Interviewer: The target is the probable GTP-binding protein EngB from Cardinium, and the binder is a 75-residue minibinder of three helices. What problem does this site pose? Here are the sequences.
Target: MKIHSVRLVSSSARYQACPREARPEVAFIGRSNVGKSSLINALLQRKQLARVSKMPGKTKLIHHFLVNNQIYFVDLPGYGWAQVGRATKIQWEKMLQSYLLYRPNMVTVFLLMDAKIGLQSIDLGCIGWLGVHRIPFVIVLTKADKKNKRVVQKHYMALTATLQEDWATIPPIFMVSAHDRVGLENLLDYIQMVTQSQKGD
Starting binder: MEEEFKKLEERFKKLYKKLKEKGASEQLLNLLFALFFHVKFFYERVKKGEISEEKYKRSRKILENELDYLEKKLK

Predicted structure:
Amino acid sequence: MKIHSVRLVSSSARYQACPREARPEVAFIGRSNVGKSSLINALLQRKQLARVSKMPGKTKLIHHFLVNNQIYFVDLPGYGWAQVGRATKIQWEKMLQSYLLYRPNMVTVFLLMDAKIGLQSIDLGCIGWLGVHRIPFVIVLTKADKKNKRVVQKHYMALTATLQEDWATIPPIFMVSAHDRVGLENLLDYIQMVTQSQKGD
Amino acid sequence: MEEEFKKLEERFKKLYKKLKEKGASEQLLNLLFALFFHVKFFYERVKKGEISEEKYKRSRKILENELDYLEKKLK
Repeated sequence: MKIHSVRLVSSSARYQACPREARPEVAFIGRSNVGKSSLINALLQRKQLARVSKMPGKTKLIHHFLVNNQIYFVDLPGYGWAQVGRATKIQWEKMLQSYLLYRPNMVTVFLLMDAKIGLQSIDLGCIGWLGVHRIPFVIVLTKADKKNKRVVQKHYMALTATLQEDWATIPPIFMVSAHDRVGLENLLDYIQMVTQSQKGD
Repeated sequence: MEEEFKKLEERFKKLYKKLKEKGASEQLLNLLFALFFHVKFFYERVKKGEISEEKYKRSRKILENELDYLEKKLK
């Protein structure tokens, strides 16, 4: 998939306020600092487009980027951190869940995990929730830089072993590096294929 | 729809195995698997009445087109 145009069209506090156009969209979620903004910018070939989600007052919003005037890339709020003592965690988890459950034109979710850190318990909780609710998703191991091949491979193997305990068919796993531009075209090809129906009509 | 999906699943598994035996790249195998996984998720939601059949039919057509292309290249 080649990127010809990108613009931010919406920053919404609820899924009901998201754009009403019946365009297919793909959503990105993950923990803070997983490299979500860097990945979105690298996929869209823009330097600071997705930094809006890190601005004060913008970290809890759903950002819709119109790509090629055809599809949306959706930057969702980061899930979790402050599991202890944070009342706002409950609110954004409800908003995130509402989007995932009820947004009709969401095609798939890209669940980002840092390949250098590996699987964490909150990521496993998110994976389980997506599976129980039968929300289509793929796992994206970010920061899979060439210089970190051993650590990335170790964490990949640990992730697959853990998922195999509870999943008859584990979710697909993409390995990407925004820095080395590794795996980006494969992910863009997947996005093109799952959103492509607008060209074939 | 259940019989149709089962035939598609069998077709996918056969081609996936052939591609792997012929040394297809991990990137191609993962892309193909991701397309199938997508169809399966829509199929299961349509069975529960949670989404329209249109999303399943679209994802199925996308996978079928990719299977047609790859099967032709293997001949």

Designer: It mixes two kinds of surface. Much of it is greasy: Y190, M193 and V194 on a helix, F174 on a strand, and loops rich in proline, such as P171 and P172. Polar groups interrupt this, notably the positive charge of R134 and exposed backbone. A binder has to cover the greasy part without burying charge, and still answer the polar part. In the starting model, the binder's helix 2 does most of this, with helix 3 at the edge. Everything here, structures and outcomes alike, is computed: each change is judged by how a structure prediction model scores the interface, and nothing is measured.

Interviewer: Begin with helix 3. What does the mutant R58L do?

Designer: It is expected to be a stronger binder than the starting design, so R58L stays in the template. R58 lies against the target's S197, whereas L58 has no steady contact with the target. The replacement removes a positive charge and a long polar chain, but the contacts don't explain the predicted gain.

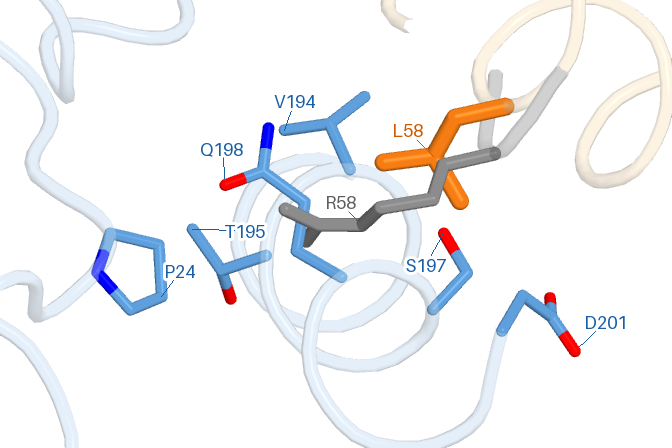
R58L in close-up, with the old side chain in gray, the new one in orange and target residues in blue, including V194, S197 and Q198. Dashes in these pictures mark polar contacts in a single prediction; the description keeps to bonds found in a majority of the models.

Interviewer: Next is helix 2, with H38F. How does that compare?

Designer: Predicted affinity increases by a large margin, and F38 joins the template. H38 hydrogen-bonds to the backbone of the target's V107. F38 gives that up and lies against P136 and V194 instead. Elsewhere, K40 now touches T169 and R45 hydrogen-bonds to the backbone of G131. A plausible reason is that an apolar ring suits these greasy neighbors better than a polar one.

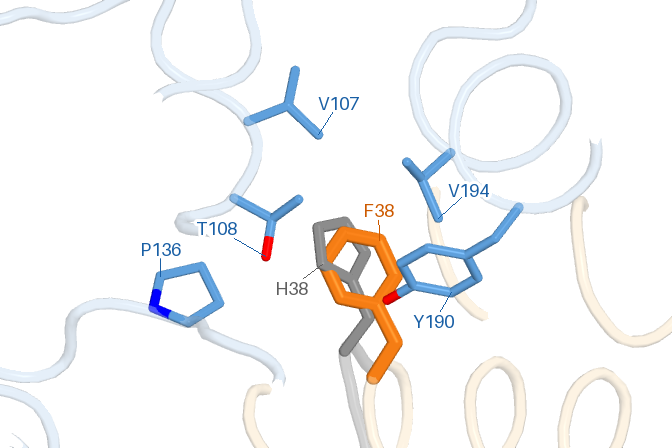
H38F in close-up, near the target's V107, P136 and V194.

Interviewer: Now three replacements at once: L31R+F37M+E66I. The first two are on helix 2, the third on helix 3.

Designer: This mutant is expected to be a far weaker binder, so the template is unchanged. In the template, L31 sits against Y190 and M193, F37 covers W167, T169, I170, P171 and P172, and E66 only grazes M193. In the mutant, none of the three new side chains has a placement that can be trusted. Putting a charge where L31 meets greasy residues may well hurt, but the three changes came together, so the blame can't be divided.

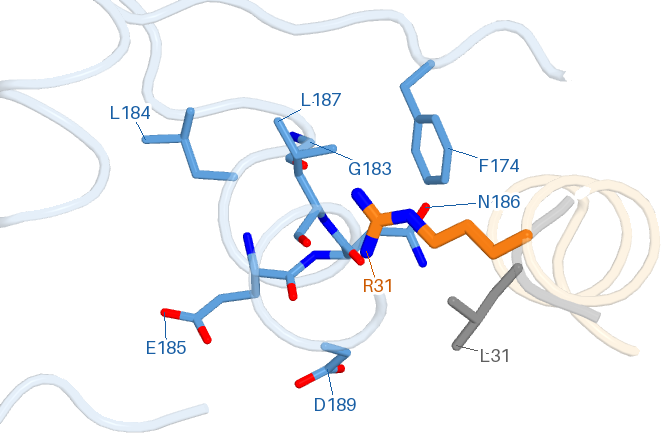
L31R laid onto the template's pose, near the target's F174, N186 and D189.

Interviewer: K55R keeps the positive charge on helix 3. Does it matter?

Designer: By the score it is inferior to the template, and K55 stays. That is puzzling, because R55 gains hydrogen bonds to the backbone of P104 and M106, where K55 has no steady contact. Meanwhile, K40 loses its contacts with T169, and R45 loses its hydrogen bond to the backbone of G131. Those losses may outweigh the gain, though the contacts alone don't settle it.

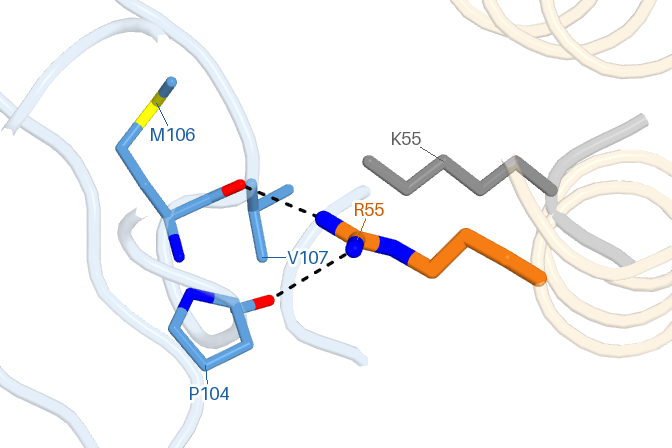
K55R in close-up, beside the target's P104, M106 and V107.

Interviewer: Back on helix 2, F33M swaps a ring for a flexible chain.

Designer: It is expected to reduce affinity sharply, so F33 remains. F33 lies against T169 and P172, and M33 makes only slight contact with the same two residues. K40 and R45 also lose their contacts with T169 and G131, while F41 gains W167. The likely reason is that methionine, though greasy, lacks the flat aromatic face that covers this spot.

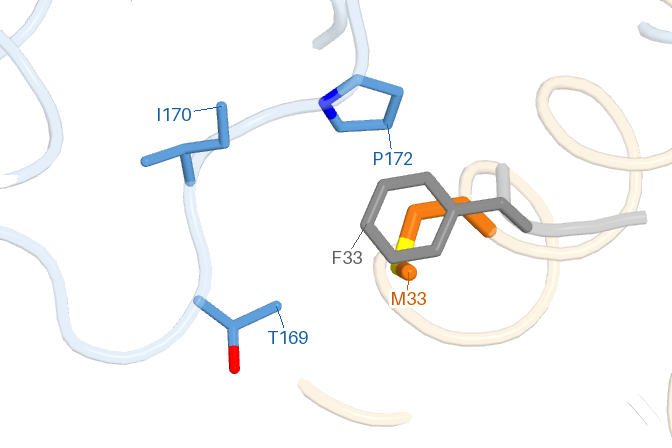
F33M in close-up, near the target's T169, I170 and P172.

Interviewer: And F33K, at the same position?

Designer: Predicted affinity decreases greatly here too, and the template keeps F33. The contacts of F33 with T169 and P172 have no reliable replacement, since the model can't place K33 with confidence. Lysine brings a charge and no ring, which probably suits a partner like P172 poorly.

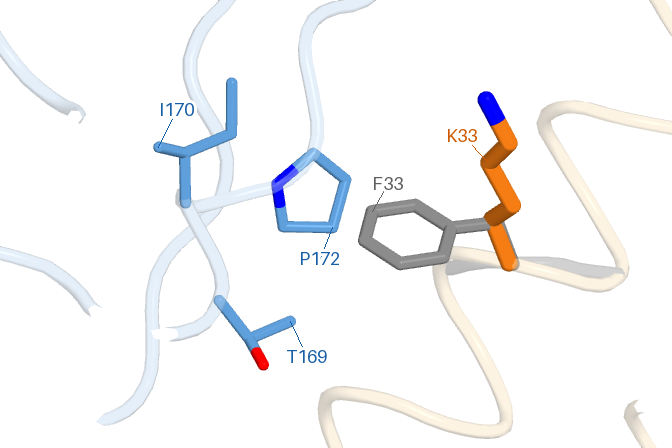
F33K laid onto the template's pose, near the target's T169, I170 and P172.

Interviewer: A34V adds very little bulk to helix 2. What happens?

Designer: The mutant is far inferior by the score, so A34 stays. This small alanine sits among P172, F174 and Y190, and V34 has no dependable placement there. Valine is just as greasy, so size is the likelier problem: the space beside A34 may be too tight for a larger side chain.

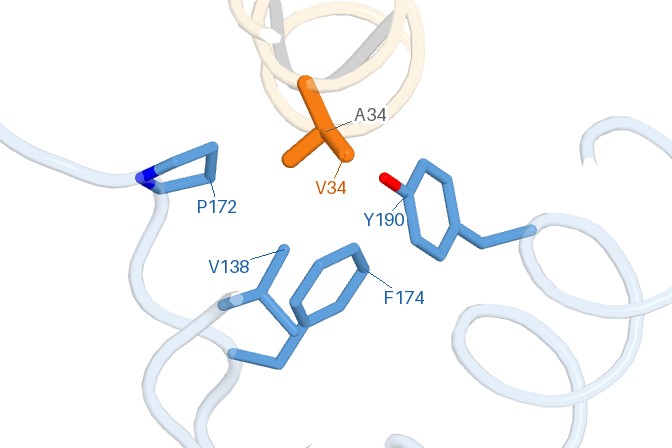
A34V laid onto the template's pose, among the target's P172, F174 and Y190.

Interviewer: F37I, also on helix 2, trades an aromatic side chain for a branched one.

Designer: It is expected to be a much weaker binder, and it is not carried forward. F37 spans W167, T169, I170, P171 and P172, while I37 keeps only T169 and P172. The smaller side chain presumably covers too little of this surface. K40 and R45 also lose contacts, and E66 gains one with M193.

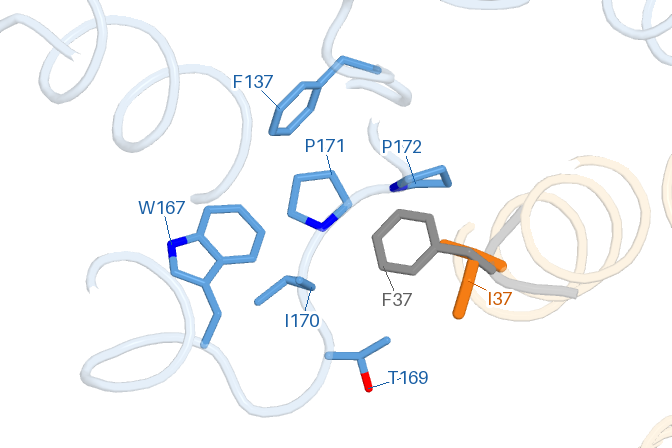
F37I in close-up, near the target's W167, I170, P171 and P172.

Interviewer: F41R puts a positive charge further along helix 2. How does it fare?

Designer: Affinity is expected to fall steeply, so the template holds on to F41. F41 lies against R134, I135 and P136. R41 still touches R134 and P136 but loses I135. It also sets one positive charge beside another, which is a likely part of the cost, along with the loss of an apolar ring.

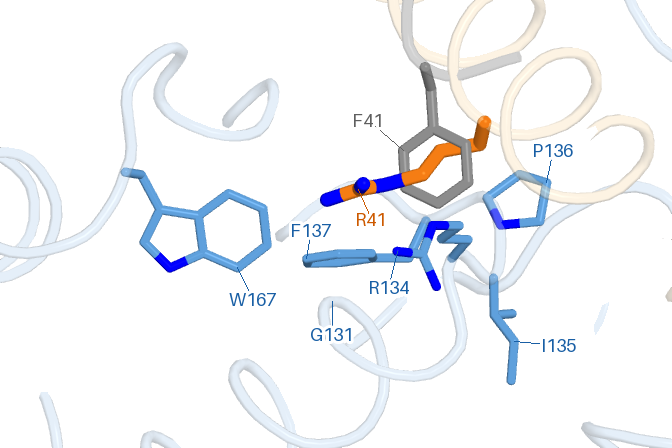
F41R in close-up, near the target's R134, I135 and P136.

Interviewer: Another triple: F33Y+K55R+K61R, one replacement on helix 2 and two on helix 3.

Designer: This mutant is superior by the score, and all three replacements enter the template. Y33 keeps the contacts of F33 with T169 and P172 and adds a hydrogen bond to the backbone of I170. R55 hydrogen-bonds to the backbone of P104, and R61, like K61, has no steady contact. Tyrosine keeps the ring and adds a polar group, which may help, but nothing here separates the three. K55R alone was predicted to be worse in the earlier template.

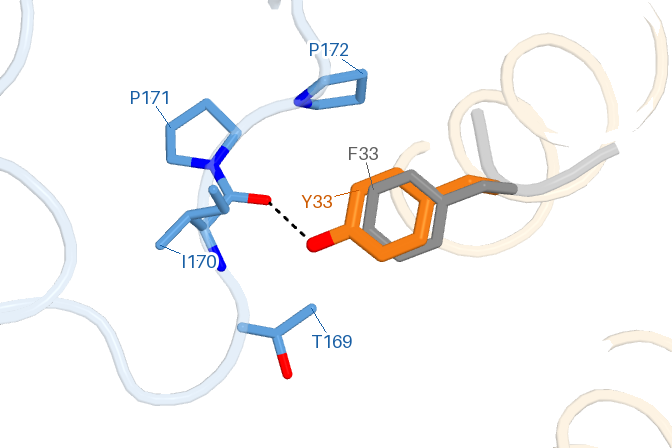
F33Y in close-up, near the target's T169, I170 and P172.

Interviewer: On that new template, K40L removes a charge from helix 2.

Designer: It is expected to enhance affinity, and L40 is carried forward. K40 only brushes T169, while L40 settles against it more fully. F41 also gains contact with G131. The uncharged, greasy side chain probably fits better at this contact.

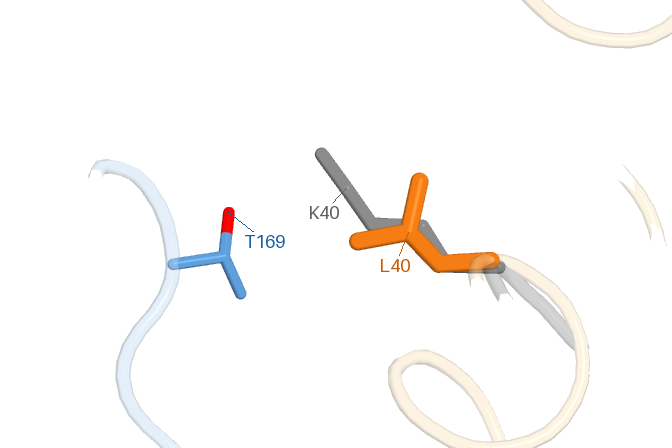
K40L in close-up, beside the target's T169.

Interviewer: Q27E, near the start of helix 2, introduces a negative charge.

Designer: Predicted affinity is essentially unchanged, so the template keeps Q27. Both Q27 and E27 lie against N186. The two side chains are close in size, which may be why the swap matters so little, even though F38 loses its contact with T108.

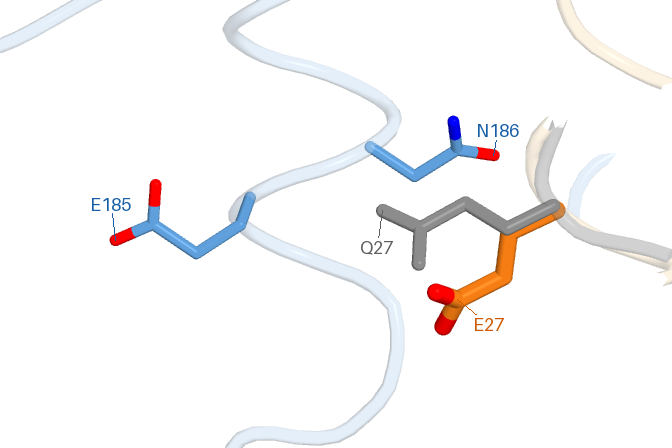
Q27E in close-up, near the target's E185 and N186.

Interviewer: A34L+L35M+E50G changes two neighbors on helix 2 and a loop residue.

Designer: It is expected to be a far weaker binder, and none of it is kept. A34 sits among P172, F174 and Y190, L35 covers Y190 and M193, and E50 forms a salt bridge with R134. None of the replacements has a trustworthy placement. Glycine can't supply the charge for that salt bridge, and L34 is bulkier than alanine, but the separate costs can't be told apart.

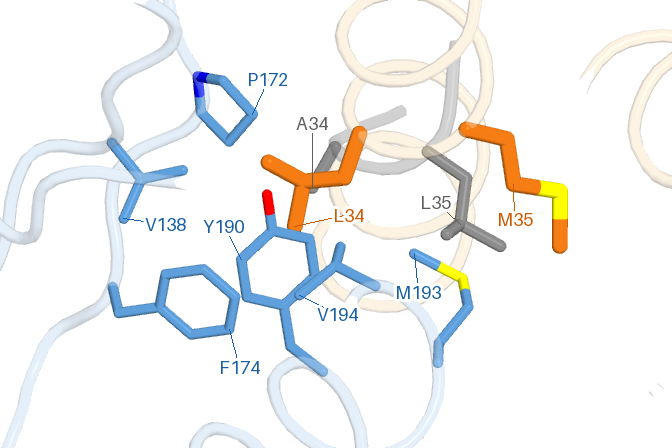
A34L and L35M in close-up, near the target's P172, F174, Y190 and M193.

Interviewer: K48R, on helix 2, swaps one positive residue for another.

Designer: By the score it is level with the template, which stays as it is. K48 lies along R134, and so does R48, with the two positive charges close together. Since the charge is the same before and after, a neutral result is unsurprising.

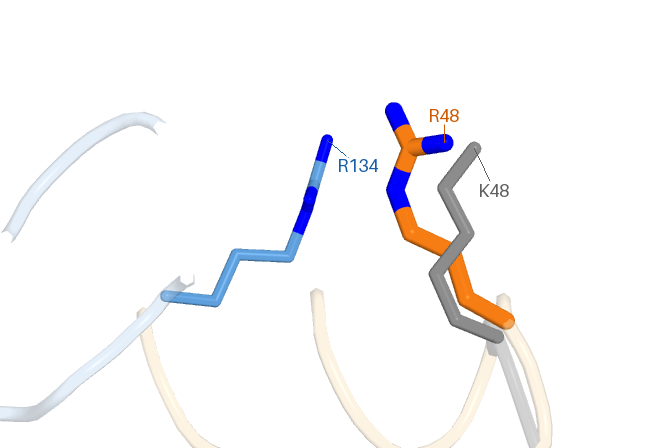
K48R in close-up, beside the target's R134.

Interviewer: What about K57R on helix 3?

Designer: No real change in affinity is expected, and K57 remains. Neither K57 nor R57 has a steady contact with the target, and the charge is conserved, which fits a neutral result. The one difference nearby is that I62 gains contact with S197.

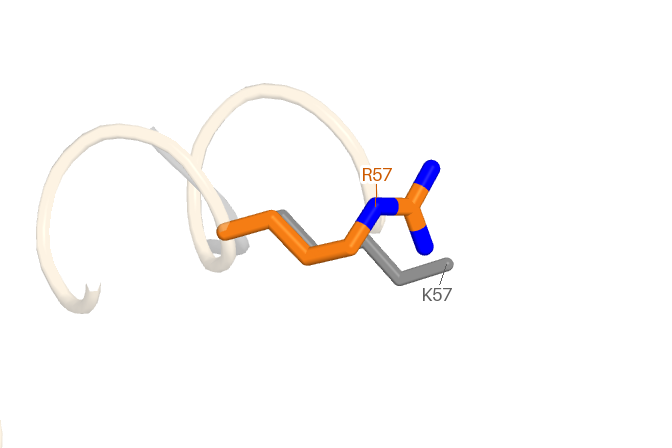
K57R in close-up, with no target residue near enough to be drawn.

Interviewer: And E9R, on helix 1, which reverses a charge?

Designer: It is expected to be a weaker binder than the template, so E9 stays. Neither E9 nor R9 has a steady contact with the target. F38, F41 and E44 each lose a contact, with T108, G131 and R134 respectively, but why a change on helix 1 should do this is not clear from the model.

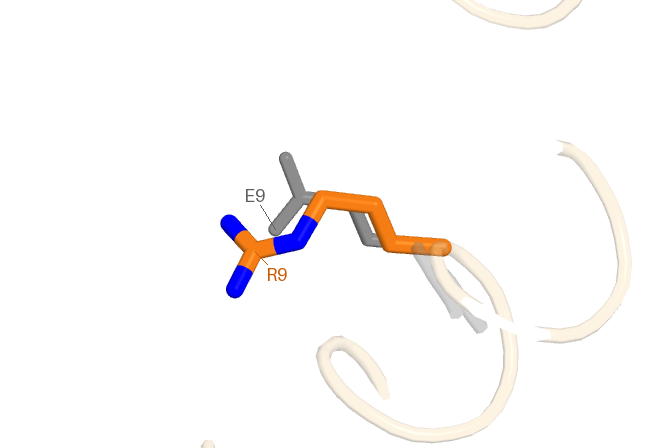
E9R in close-up, with no target residue near enough to be drawn.

Interviewer: So which design ends up on top?

Designer: The template that took in K40L. It carries R58L, H38F, F33Y, K55R, K61R and K40L, and it is expected to bind far more strongly than the starting design.
Final binder: MEEEFKKLEERFKKLYKKLKEKGASEQLLNLLYALFFFVLFFYERVKKGEISEERYKLSRRILENELDYLEKKLK

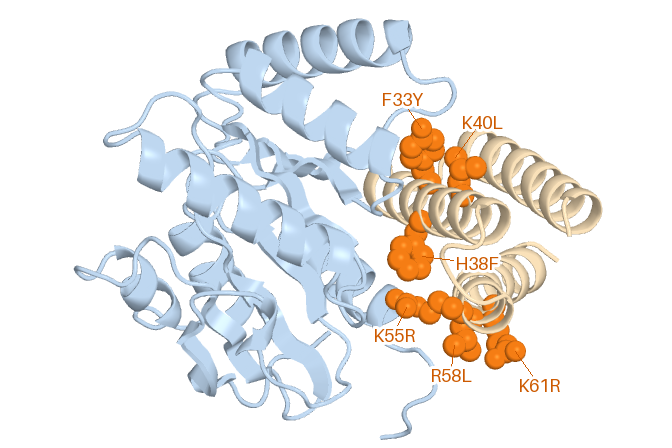
The whole final complex, with the target in pale blue, the binder in pale orange and the side chains that differ from the start as orange spheres.

Interviewer: What does this target want from a binder?

Designer: The predictions favor a greasy, largely aromatic face on helix 2. Position 33 needs a ring: methionine and lysine are both predicted to cost a lot, and tyrosine is accepted as part of a favorable triple. Position 37 favors phenylalanine, which reaches W167 and the I170 to P172 loop. Phenylalanine is also favored at 38, near P136 and V194, and at 41, where arginine fares badly beside R134. Leucine is preferred to lysine at 40, against T169.

Position 34 should stay small, since valine alone is predicted to be very damaging. Leucines at 31 and 35 cover Y190 and M193 and look worth keeping, though they were changed only alongside other residues. The same doubt applies to E50, whose negative charge pairs with R134.

Positions 27, 48 and 57 tolerate similar-sized or like-charged swaps. On helix 3, leucine is favored at 58 for reasons the contacts don't show, and arginine at 55 is predicted to hurt alone yet appears in a favorable combination. The things to avoid are charge in the greasy patch, extra bulk at 34, and the assumption that a residue far from the target, such as E9, is free to change.